# Recognizing a DUF551 domain with a minibinder

A surface that mixes charged and nonpolar groups poses a chemical problem: a binder must displace water from it while repaying each polar group for the hydration it loses. The site considered here, on a DUF551 domain-containing protein from Barnesiella sp. WM24, is such a surface, and it is built largely from loops.

Target sequence: MLTIAPNPQQPTQMGNEWIKVSECLPPMGARVLMCIKEPKMARQSIIIGKRIPHDTTDPNNPRWHWSQVVRDTDVTHWQRLPQLPNDNG

Starting minibinder, 88 residues: SKKELFNKYARKFIELAKSFKGAKIKVFRDSKGRIVKVKIYRKENGKLVTVTIIFEDGENNFAVYTNDDDIFDKFYEIYREYREELEQ

The two are predicted to dock like this:
């Protein structure tokens, strides 16, 4: 017997988790939520960004960087973007 | 408008980039002639200082990569002003 439960106003199922950049990186170029430490401030922010390829021949330089004006070391976590709202109800 | 604001701050980024005396500057443009990247190279006290600036108009994004913390901080201050005005 299958029963459809009422959908609550406050979602109780969260499919997205913050992923530490030290554990896993998103695909190159994918737009994601970035959790960043603001330079010179004791706070975090969430901004949208992506990994951008960096053309360098220096083996000590990364072959990519995070977008926006942030230090790569100040990006701590990322998460997939939520789906956009559906206007076709 | 968001485009006017992006253009205002892109000019500020470019003005700061031009201020680095003794630097070699490379400018990259798209097919419509719009600046999309600037690379700066400057030798200081035996160290090669590099700056890469990315301009992504359609994303409201600027990006800056540099091995010089003081230069990074100057670009960050312009970027912070930009973010604050976007939120108005």
């Amino acid at each position: 017997m299958l029963t459809i439960a009422p959908n609550p106003q406050q979602p109780t199922q969260m499919g997205n988790e913050w992923i530490k950049v030290s554990e896993c990186l998103p695909p190159m170029g994918a737009r994601v939520l970035m959790c960043i430490k603001e330079p010179k401030m004791a706070r975090q922010s969430i901004i949208i960004g992506k990994r951008i390829p960096h053309d360098t021949t220096d083996p000590n330089n990364p072959r990519w960087h995070w977008s926006q004006v942030v230090r790569d070391t100040d990006v701590t976590h990322w998460q997939r973007l939520p789906q956009l709202p559906n206007d076709n109800g | 408008s968001k485009k006017e604001l992006f253009n205002k701050y892109a000019r500020k980024f470019i003005e700061l980039a031009k201020s680095f005396k003794g630097a070699k500057i490379k400018v990259f443009r798209d097919s419509k002639g719009r600046i999309v990247k600037v690379k700066i190279y400057r030798k200081e006290n035996g160290k090669l200082v590099t700056v890469t600036i990315i301009f992504e108009d359609g994303e409201n994004n600027f990006a800056v990569y540099t091995n010089d913390d003081d230069i990074f901080d100057k670009f960050y201050e312009i970027y912070r002003e930009y973010r604050e005005e976007l939120e108005q």

The binder faces the site mainly with its fourth strand and second helix. Each trial mutates the best design so far, called the reference, and mutations are carried forward only when they improve on it. The structures and binding effects, however plausible, are computed rather than measured.

## 1. p.Ala63Thr

Binder Ala63, in the fourth strand, rests against target Ser67 and Gln68. I'd call p.Ala63Thr a predicted winner for binding the target, and it becomes the reference.

Threonine keeps those contacts, reaches target Ile52 and hydrogen-bonds to the Gln68 backbone. Its methyl and hydroxyl groups probably suit this mixed environment. Elsewhere, binder Phe62 loses a backbone hydrogen bond to Gln68, while outlying contacts appear: binder Lys39 and Tyr41 with target Asp58, and binder Leu48 with target Pro59.

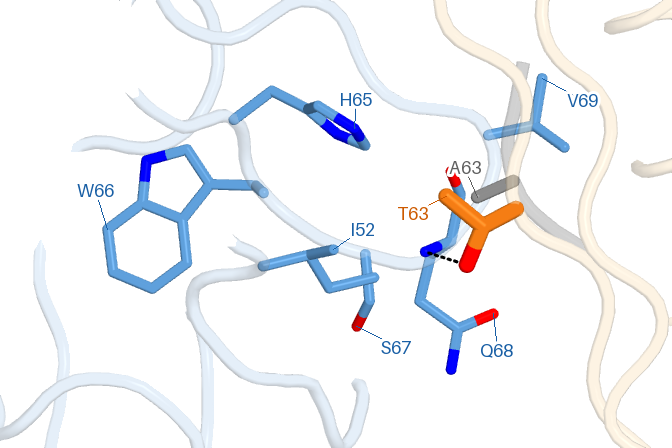
The p.Ala63Thr site, with the old side chain gray, the new one orange, and target residues including Ile52, Ser67 and Gln68 blue. Only one of the repeated predictions is pictured each time, with dashes for its possible hydrogen bonds; the description keeps to bonds found in a majority of the models.

## 2. p.Glu59Ile/p.Asp69Leu

Binder Glu59, in a loop, forms a salt bridge with target Arg31, and Asp69, in the second helix, does so with target Arg71. With p.Glu59Ile/p.Asp69Leu, the predicted affinity falls sharply.

The complex can no longer be modelled reliably. Offering hydrocarbon to arginines in place of carboxylates is a plausible cause, though neither mutation is isolated.

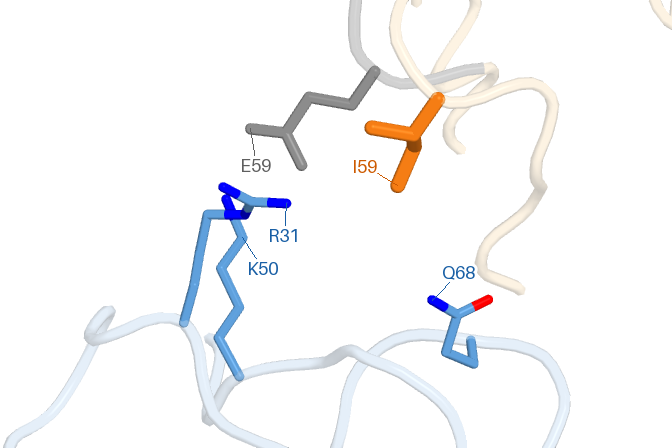
The p.Glu59Ile site with target Arg31, Lys50 and Gln68.

## 3. p.Leu48Ile/p.Tyr76Trp

Binder Leu48, in the third strand, touches target Pro59 and makes a backbone hydrogen bond to target Asn60. Binder Tyr76, in the second helix, hydrogen-bonds to target Glu38 and leans on Pro39. For the p.Leu48Ile/p.Tyr76Trp variant, the computed affinity declines.

Isoleucine holds no lasting contact, and tryptophan touches Glu38 and Pro39 without the hydrogen bond. The links to target Asp58 vanish, as does the salt bridge from binder Arg83 to Glu38. Depriving Glu38 of polar partners may account for part of the loss.

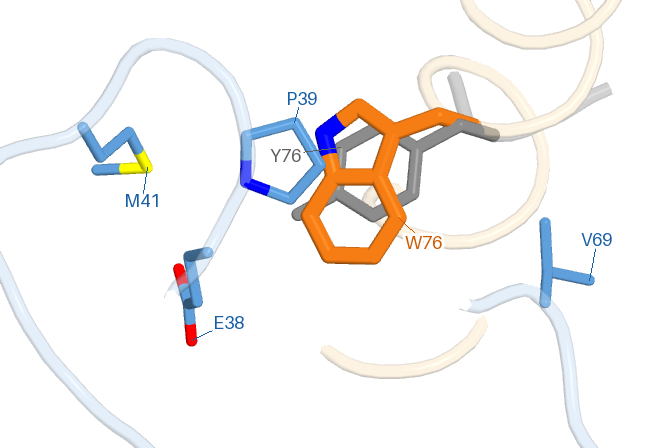
The p.Tyr76Trp site with target Glu38, Pro39, Met41 and Val69.

## 4. p.Asp69Val

Binder Asp69, the partner of target Arg71, now changes alone. It seems from the prediction that the p.Asp69Val variant binds the target far less strongly than the reference.

Valine finds no stable partner, and the outlying contacts from trial 1 disappear. The missing charge pair is the likeliest cause, perhaps compounded by valine's low preference for helices.

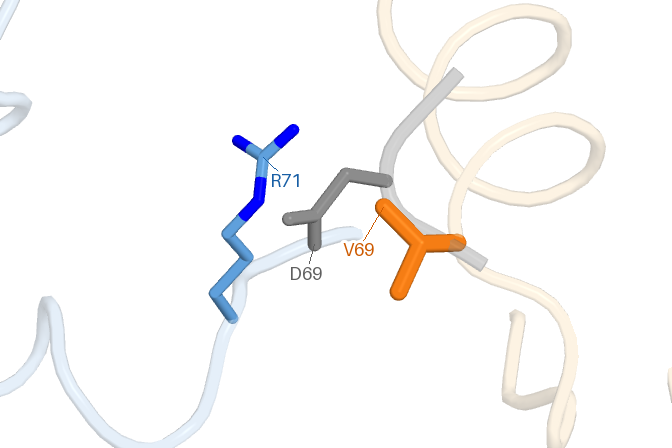
The p.Asp69Val site with target Arg71.

## 5. p.Phe62Pro/p.Asp69Ser

Binder Phe62, in the fourth strand, only grazes target Gln68 and Val69, while binder Asp69 pairs with target Arg71. I'd call p.Phe62Pro/p.Asp69Ser a predicted loser by a wide margin.

Proline remains at the fringe, serine hydrogen-bonds to Arg71, and the outlying contacts are lost. A neutral hydroxyl may be a poor substitute for a carboxylate, but proline, which lacks a backbone NH, could also distort the strand.

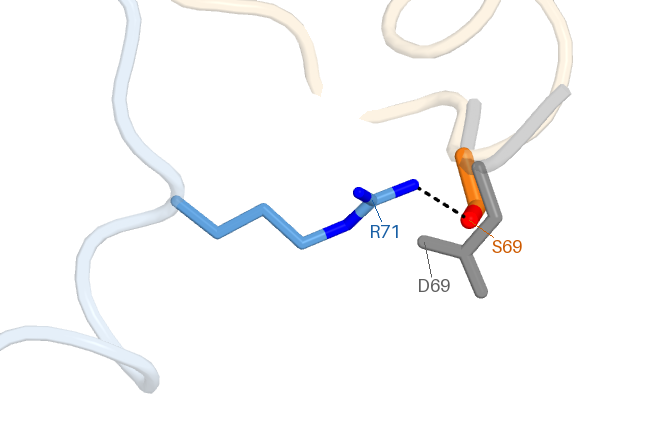
The p.Asp69Ser site with target Arg71.

## 6. p.Glu56Gln/p.Tyr79Leu

Binder Glu56, in the third strand, forms a salt bridge with target Lys50. Binder Tyr79, in the second helix, covers target Gln68 and Val69 and hydrogen-bonds to the former. With p.Glu56Gln/p.Tyr79Leu, the modelled affinity falls steeply.

Glutamine merely brushes target Lys50, Ile52 and Ser67, and leucine retains only Val69. Binder Glu59 takes up Lys50, while the outlying contacts lapse. Each mutation removes a polar interaction, so either could be responsible.

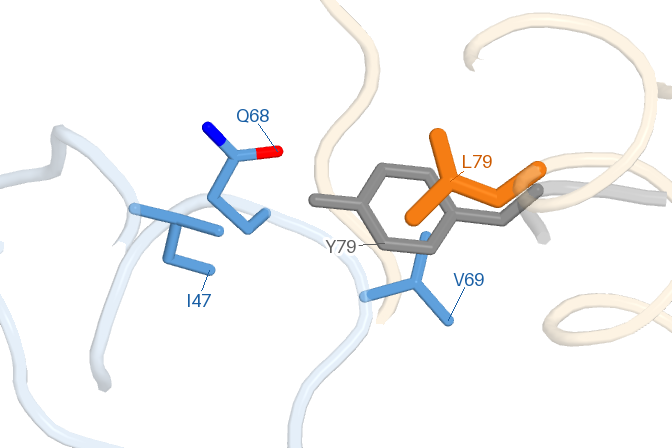
The p.Tyr79Leu site with target Ile47, Gln68 and Val69.

## 7. p.Tyr79Arg

Binder Tyr79, lying over target Gln68 and Val69, is replaced on its own. For the p.Tyr79Arg variant, the predicted affinity declines greatly.

Arginine still hydrogen-bonds to Gln68 and touches Val69, but the close fit against Gln68 is gone, as are the outlying contacts. New contacts from binder Asp69 and Tyr76 do not compensate. Since leucine also loses that fit, the aromatic ring probably supplies something a hydrogen bond alone cannot.

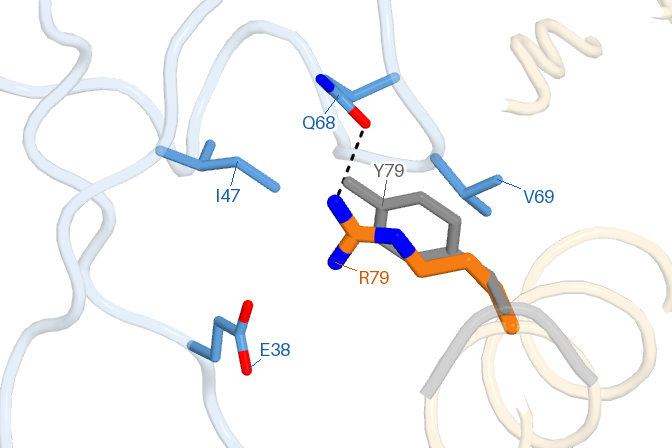
The p.Tyr79Arg site with target Glu38, Ile47, Gln68 and Val69.

## 8. p.Lys39Gln/p.Arg83Ile

Binder Lys39, in the second strand, forms salt bridges with target Asp55 and Asp58. Binder Arg83, in the second helix, pairs with target Glu38. The p.Lys39Gln/p.Arg83Ile variant seems, as modelled, to bind less strongly than the reference.

Neither replacement engages the target steadily, and binder Tyr41 and Leu48 also let go. Removing positive charge opposite acidic residues is the probable cost, although each position's share is unknown.

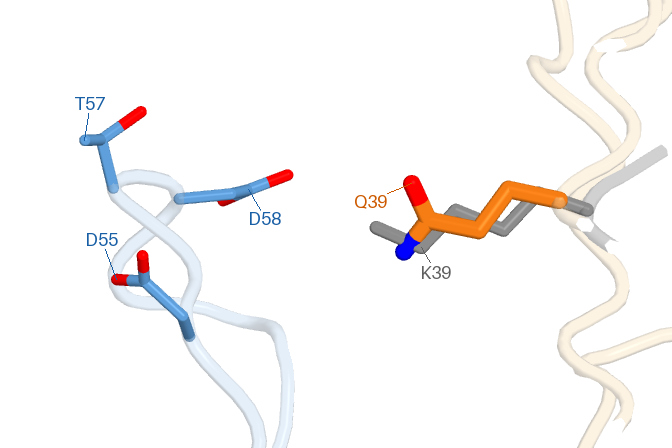
The p.Lys39Gln site with target Asp55, Thr57 and Asp58.

## 9. p.Ile54Trp/p.Phe72Gln

Binder Ile54, in the third strand, meets target Ile52. Binder Phe72, in the second helix, lies across target Val69, Val70 and Arg71. I'd call p.Ile54Trp/p.Phe72Gln a loser for predicted binding.

Tryptophan turns to target His54 and His65. Glutamine stays against Val70 and Arg71 and hydrogen-bonds to the Val70 backbone, but leaves Val69. Binder Thr50 gains contacts with target Asp58 and Asn60, while binder Lys39 and Tyr41 lose Asp58 and binder Glu56 loses its salt bridge. The new interactions apparently do not repay the lost nonpolar and ionic ones.

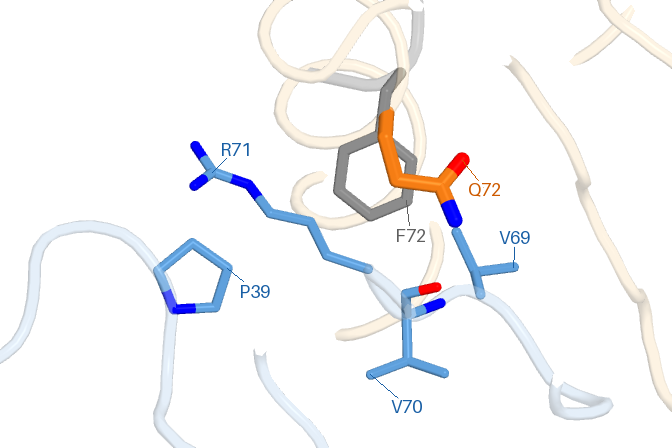
The p.Phe72Gln site with target Pro39, Val69, Val70 and Arg71.

## 10. p.Val64Tyr

Binder Val64, in the fourth strand, touches target Val69 and shares a backbone-to-backbone hydrogen bond with target Gln68. With p.Val64Tyr, the expected affinity falls drastically.

No dependable binding geometry emerges. Where backbones approach this closely, there is probably too little room for a tyrosine ring.

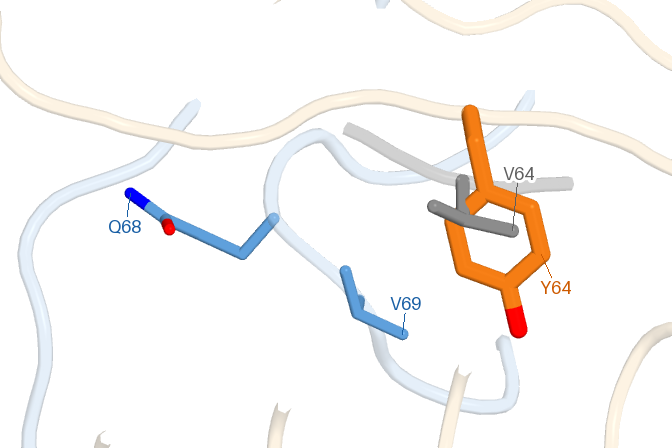
The p.Val64Tyr site with target Gln68 and Val69.

## 11. p.Asn61Gln/p.Thr63Ser

In the fourth strand, binder Asn61 hydrogen-bonds to target Gln68, and binder Thr63 contacts target Ile52, Ser67 and Gln68. For the p.Asn61Gln/p.Thr63Ser variant, the computed affinity holds about steady, and the reference stands.

Glutamine rests against Gln68, and serine keeps the hydrogen bond to its backbone while giving up Ile52. This suggests that the hydroxyl at binder position 63 matters more than the methyl. The outlying contacts vanish here without evident penalty, which makes their loss a weak explanation for earlier declines.

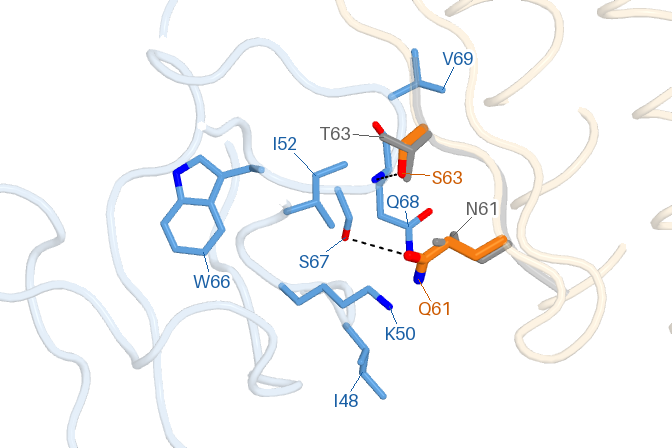
The p.Asn61Gln/p.Thr63Ser sites with target residues including Ile52, Ser67 and Gln68.

## 12. p.Glu59Leu/p.Asn61Glu

Binder Glu59 pairs with target Arg31, and nearby binder Asn61 hydrogen-bonds to target Gln68. It seems from the prediction that the p.Glu59Leu/p.Asn61Glu variant binds more strongly than the reference. Both mutations join p.Ala63Thr in the new reference.

Binder Glu61 takes over the Arg31 salt bridge and touches Gln68, while binder Leu59 lies against Arg31. Binder Leu48 leaves target Pro59. Arginine offers a hydrocarbon stem as well as a charge, and the pair plausibly serves both, though neither mutation can be credited alone.

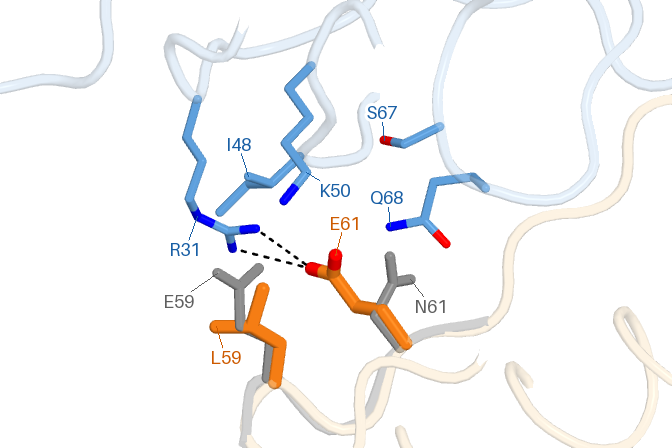
The p.Glu59Leu/p.Asn61Glu sites with target residues including Arg31, Lys50 and Gln68.

## 13. p.Asn67His

Binder Asn67 sits in a loop, in glancing contact with target Asn60. I'd call p.Asn67His neutral for predicted binding, and it is not retained.

Histidine makes equally slight contact, so this position probably contributes little with either side chain.

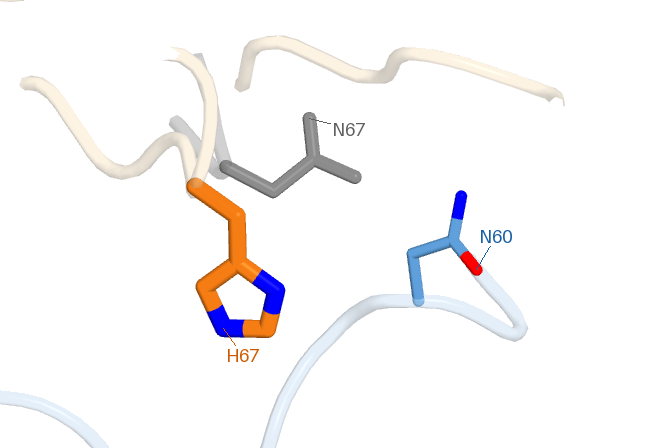
The p.Asn67His site with target Asn60.

## 14. p.Glu61Met

Binder Glu61 pairs with target Arg31 and touches Gln68. With p.Glu61Met, the predicted affinity stays about where it was, and the reference keeps glutamate.

Methionine preserves the Gln68 contact without the salt bridge, while binder Lys37 gains one with target Asp55. Either that gain compensates or the Arg31 bridge is dispensable; the contacts do not settle which.

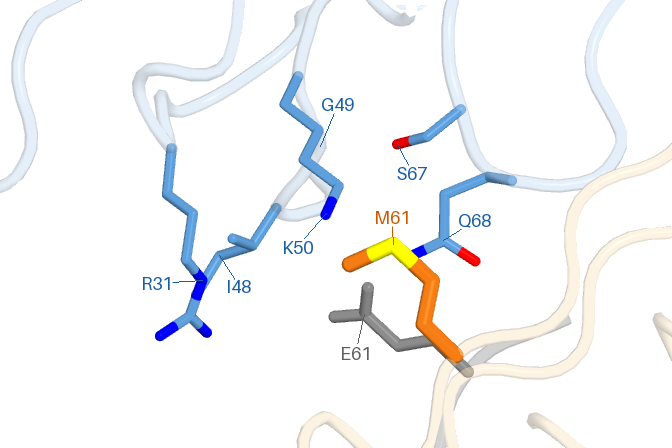
The p.Glu61Met site with target residues including Arg31, Ile48 and Gln68.

## 15. p.Tyr65Ile

Binder Tyr65, in the fourth strand, nestles against target His54, Pro62 and His65. For the p.Tyr65Ile variant, the modelled affinity holds roughly steady, so tyrosine stays.

Isoleucine reaches only His65. Binder Ile54 leaves target Ile52, and binder Lys37 again pairs with target Asp55. The ring's broader coverage appears not to be essential.

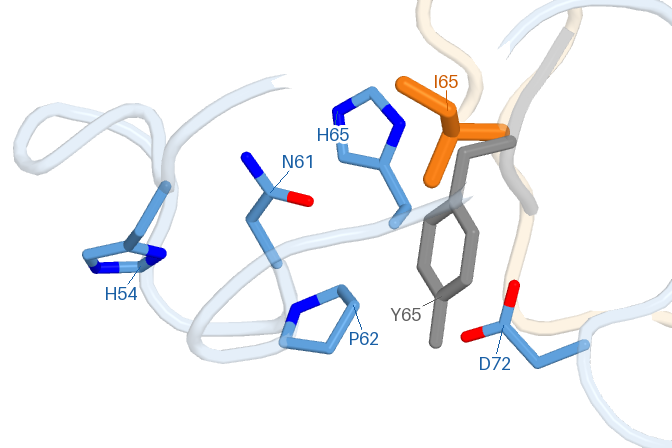
The p.Tyr65Ile site with target residues including His54, Pro62 and His65.

## 16. p.Arg83Lys

Binder Arg83 forms a salt bridge from the second helix to target Glu38. The p.Arg83Lys variant seems, as computed, to bind less strongly than the reference.

Lysine keeps the charge but makes no persistent contact. Arginine's longer reach and flat guanidinium group, well shaped for a carboxylate, probably make the difference.

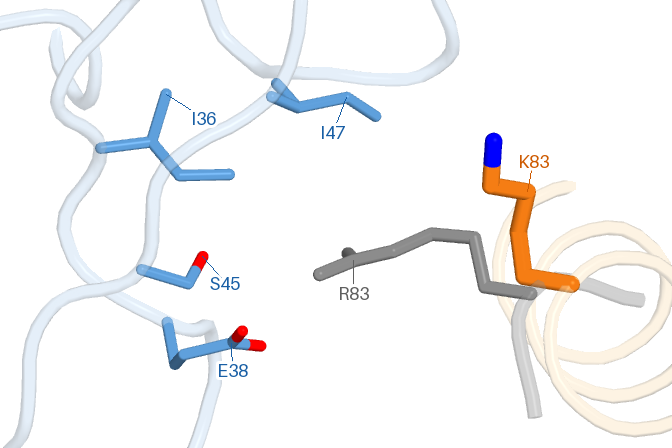
The p.Arg83Lys site with target Ile36, Glu38, Ser45 and Ile47.

## The resulting design

The best design overall is that of trial 12, carrying p.Glu59Leu/p.Asn61Glu/p.Ala63Thr. It is predicted to bind far better than the starting design, and its interface is modelled with confidence.

Final sequence: SKKELFNKYARKFIELAKSFKGAKIKVFRDSKGRIVKVKIYRKENGKLVTVTIIFEDGLNEFTVYTNDDDIFDKFYEIYREYREELEQ

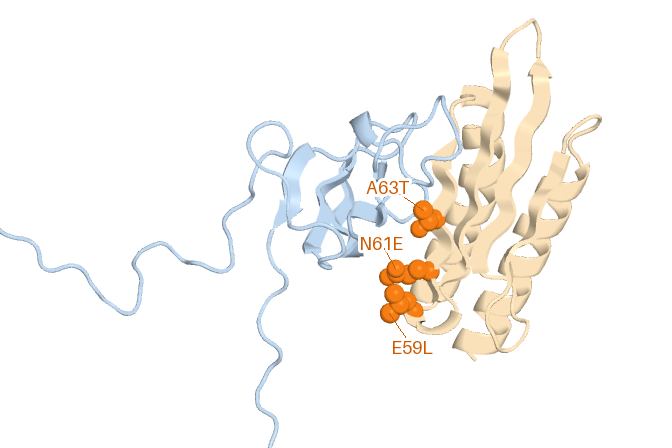
The whole final complex, with the target pale blue, the binder pale orange, and side chains that differ from the start as orange spheres.

## What this target wants from a binder

The predictions favor a close fit around the target segment from Ser67 to Arg71. On the binder's fourth strand, that means a small hydroxyl-bearing residue at 63 and a compact one, valine, at 64. On the second helix it means tyrosine at 79. Binder Phe72 and Tyr76 also look worth keeping, although they are changed only alongside other mutations.

Around this core, the predictions favor matched charges, most clearly binder Asp69 opposite target Arg71 and binder Arg83 opposite target Glu38. Support for binder Lys39 and Glu56 is less direct. Near target Arg31, binder Leu59 with Glu61 is favored, and methionine serves about as well at 61. Binder positions 65 and 67 tolerate the replacements tried.

The binder changes to avoid, on these predictions, are a bulky ring at 64, loss of the carboxylate at 69, loss of the ring at 79, and even the seemingly conservative lysine at 83.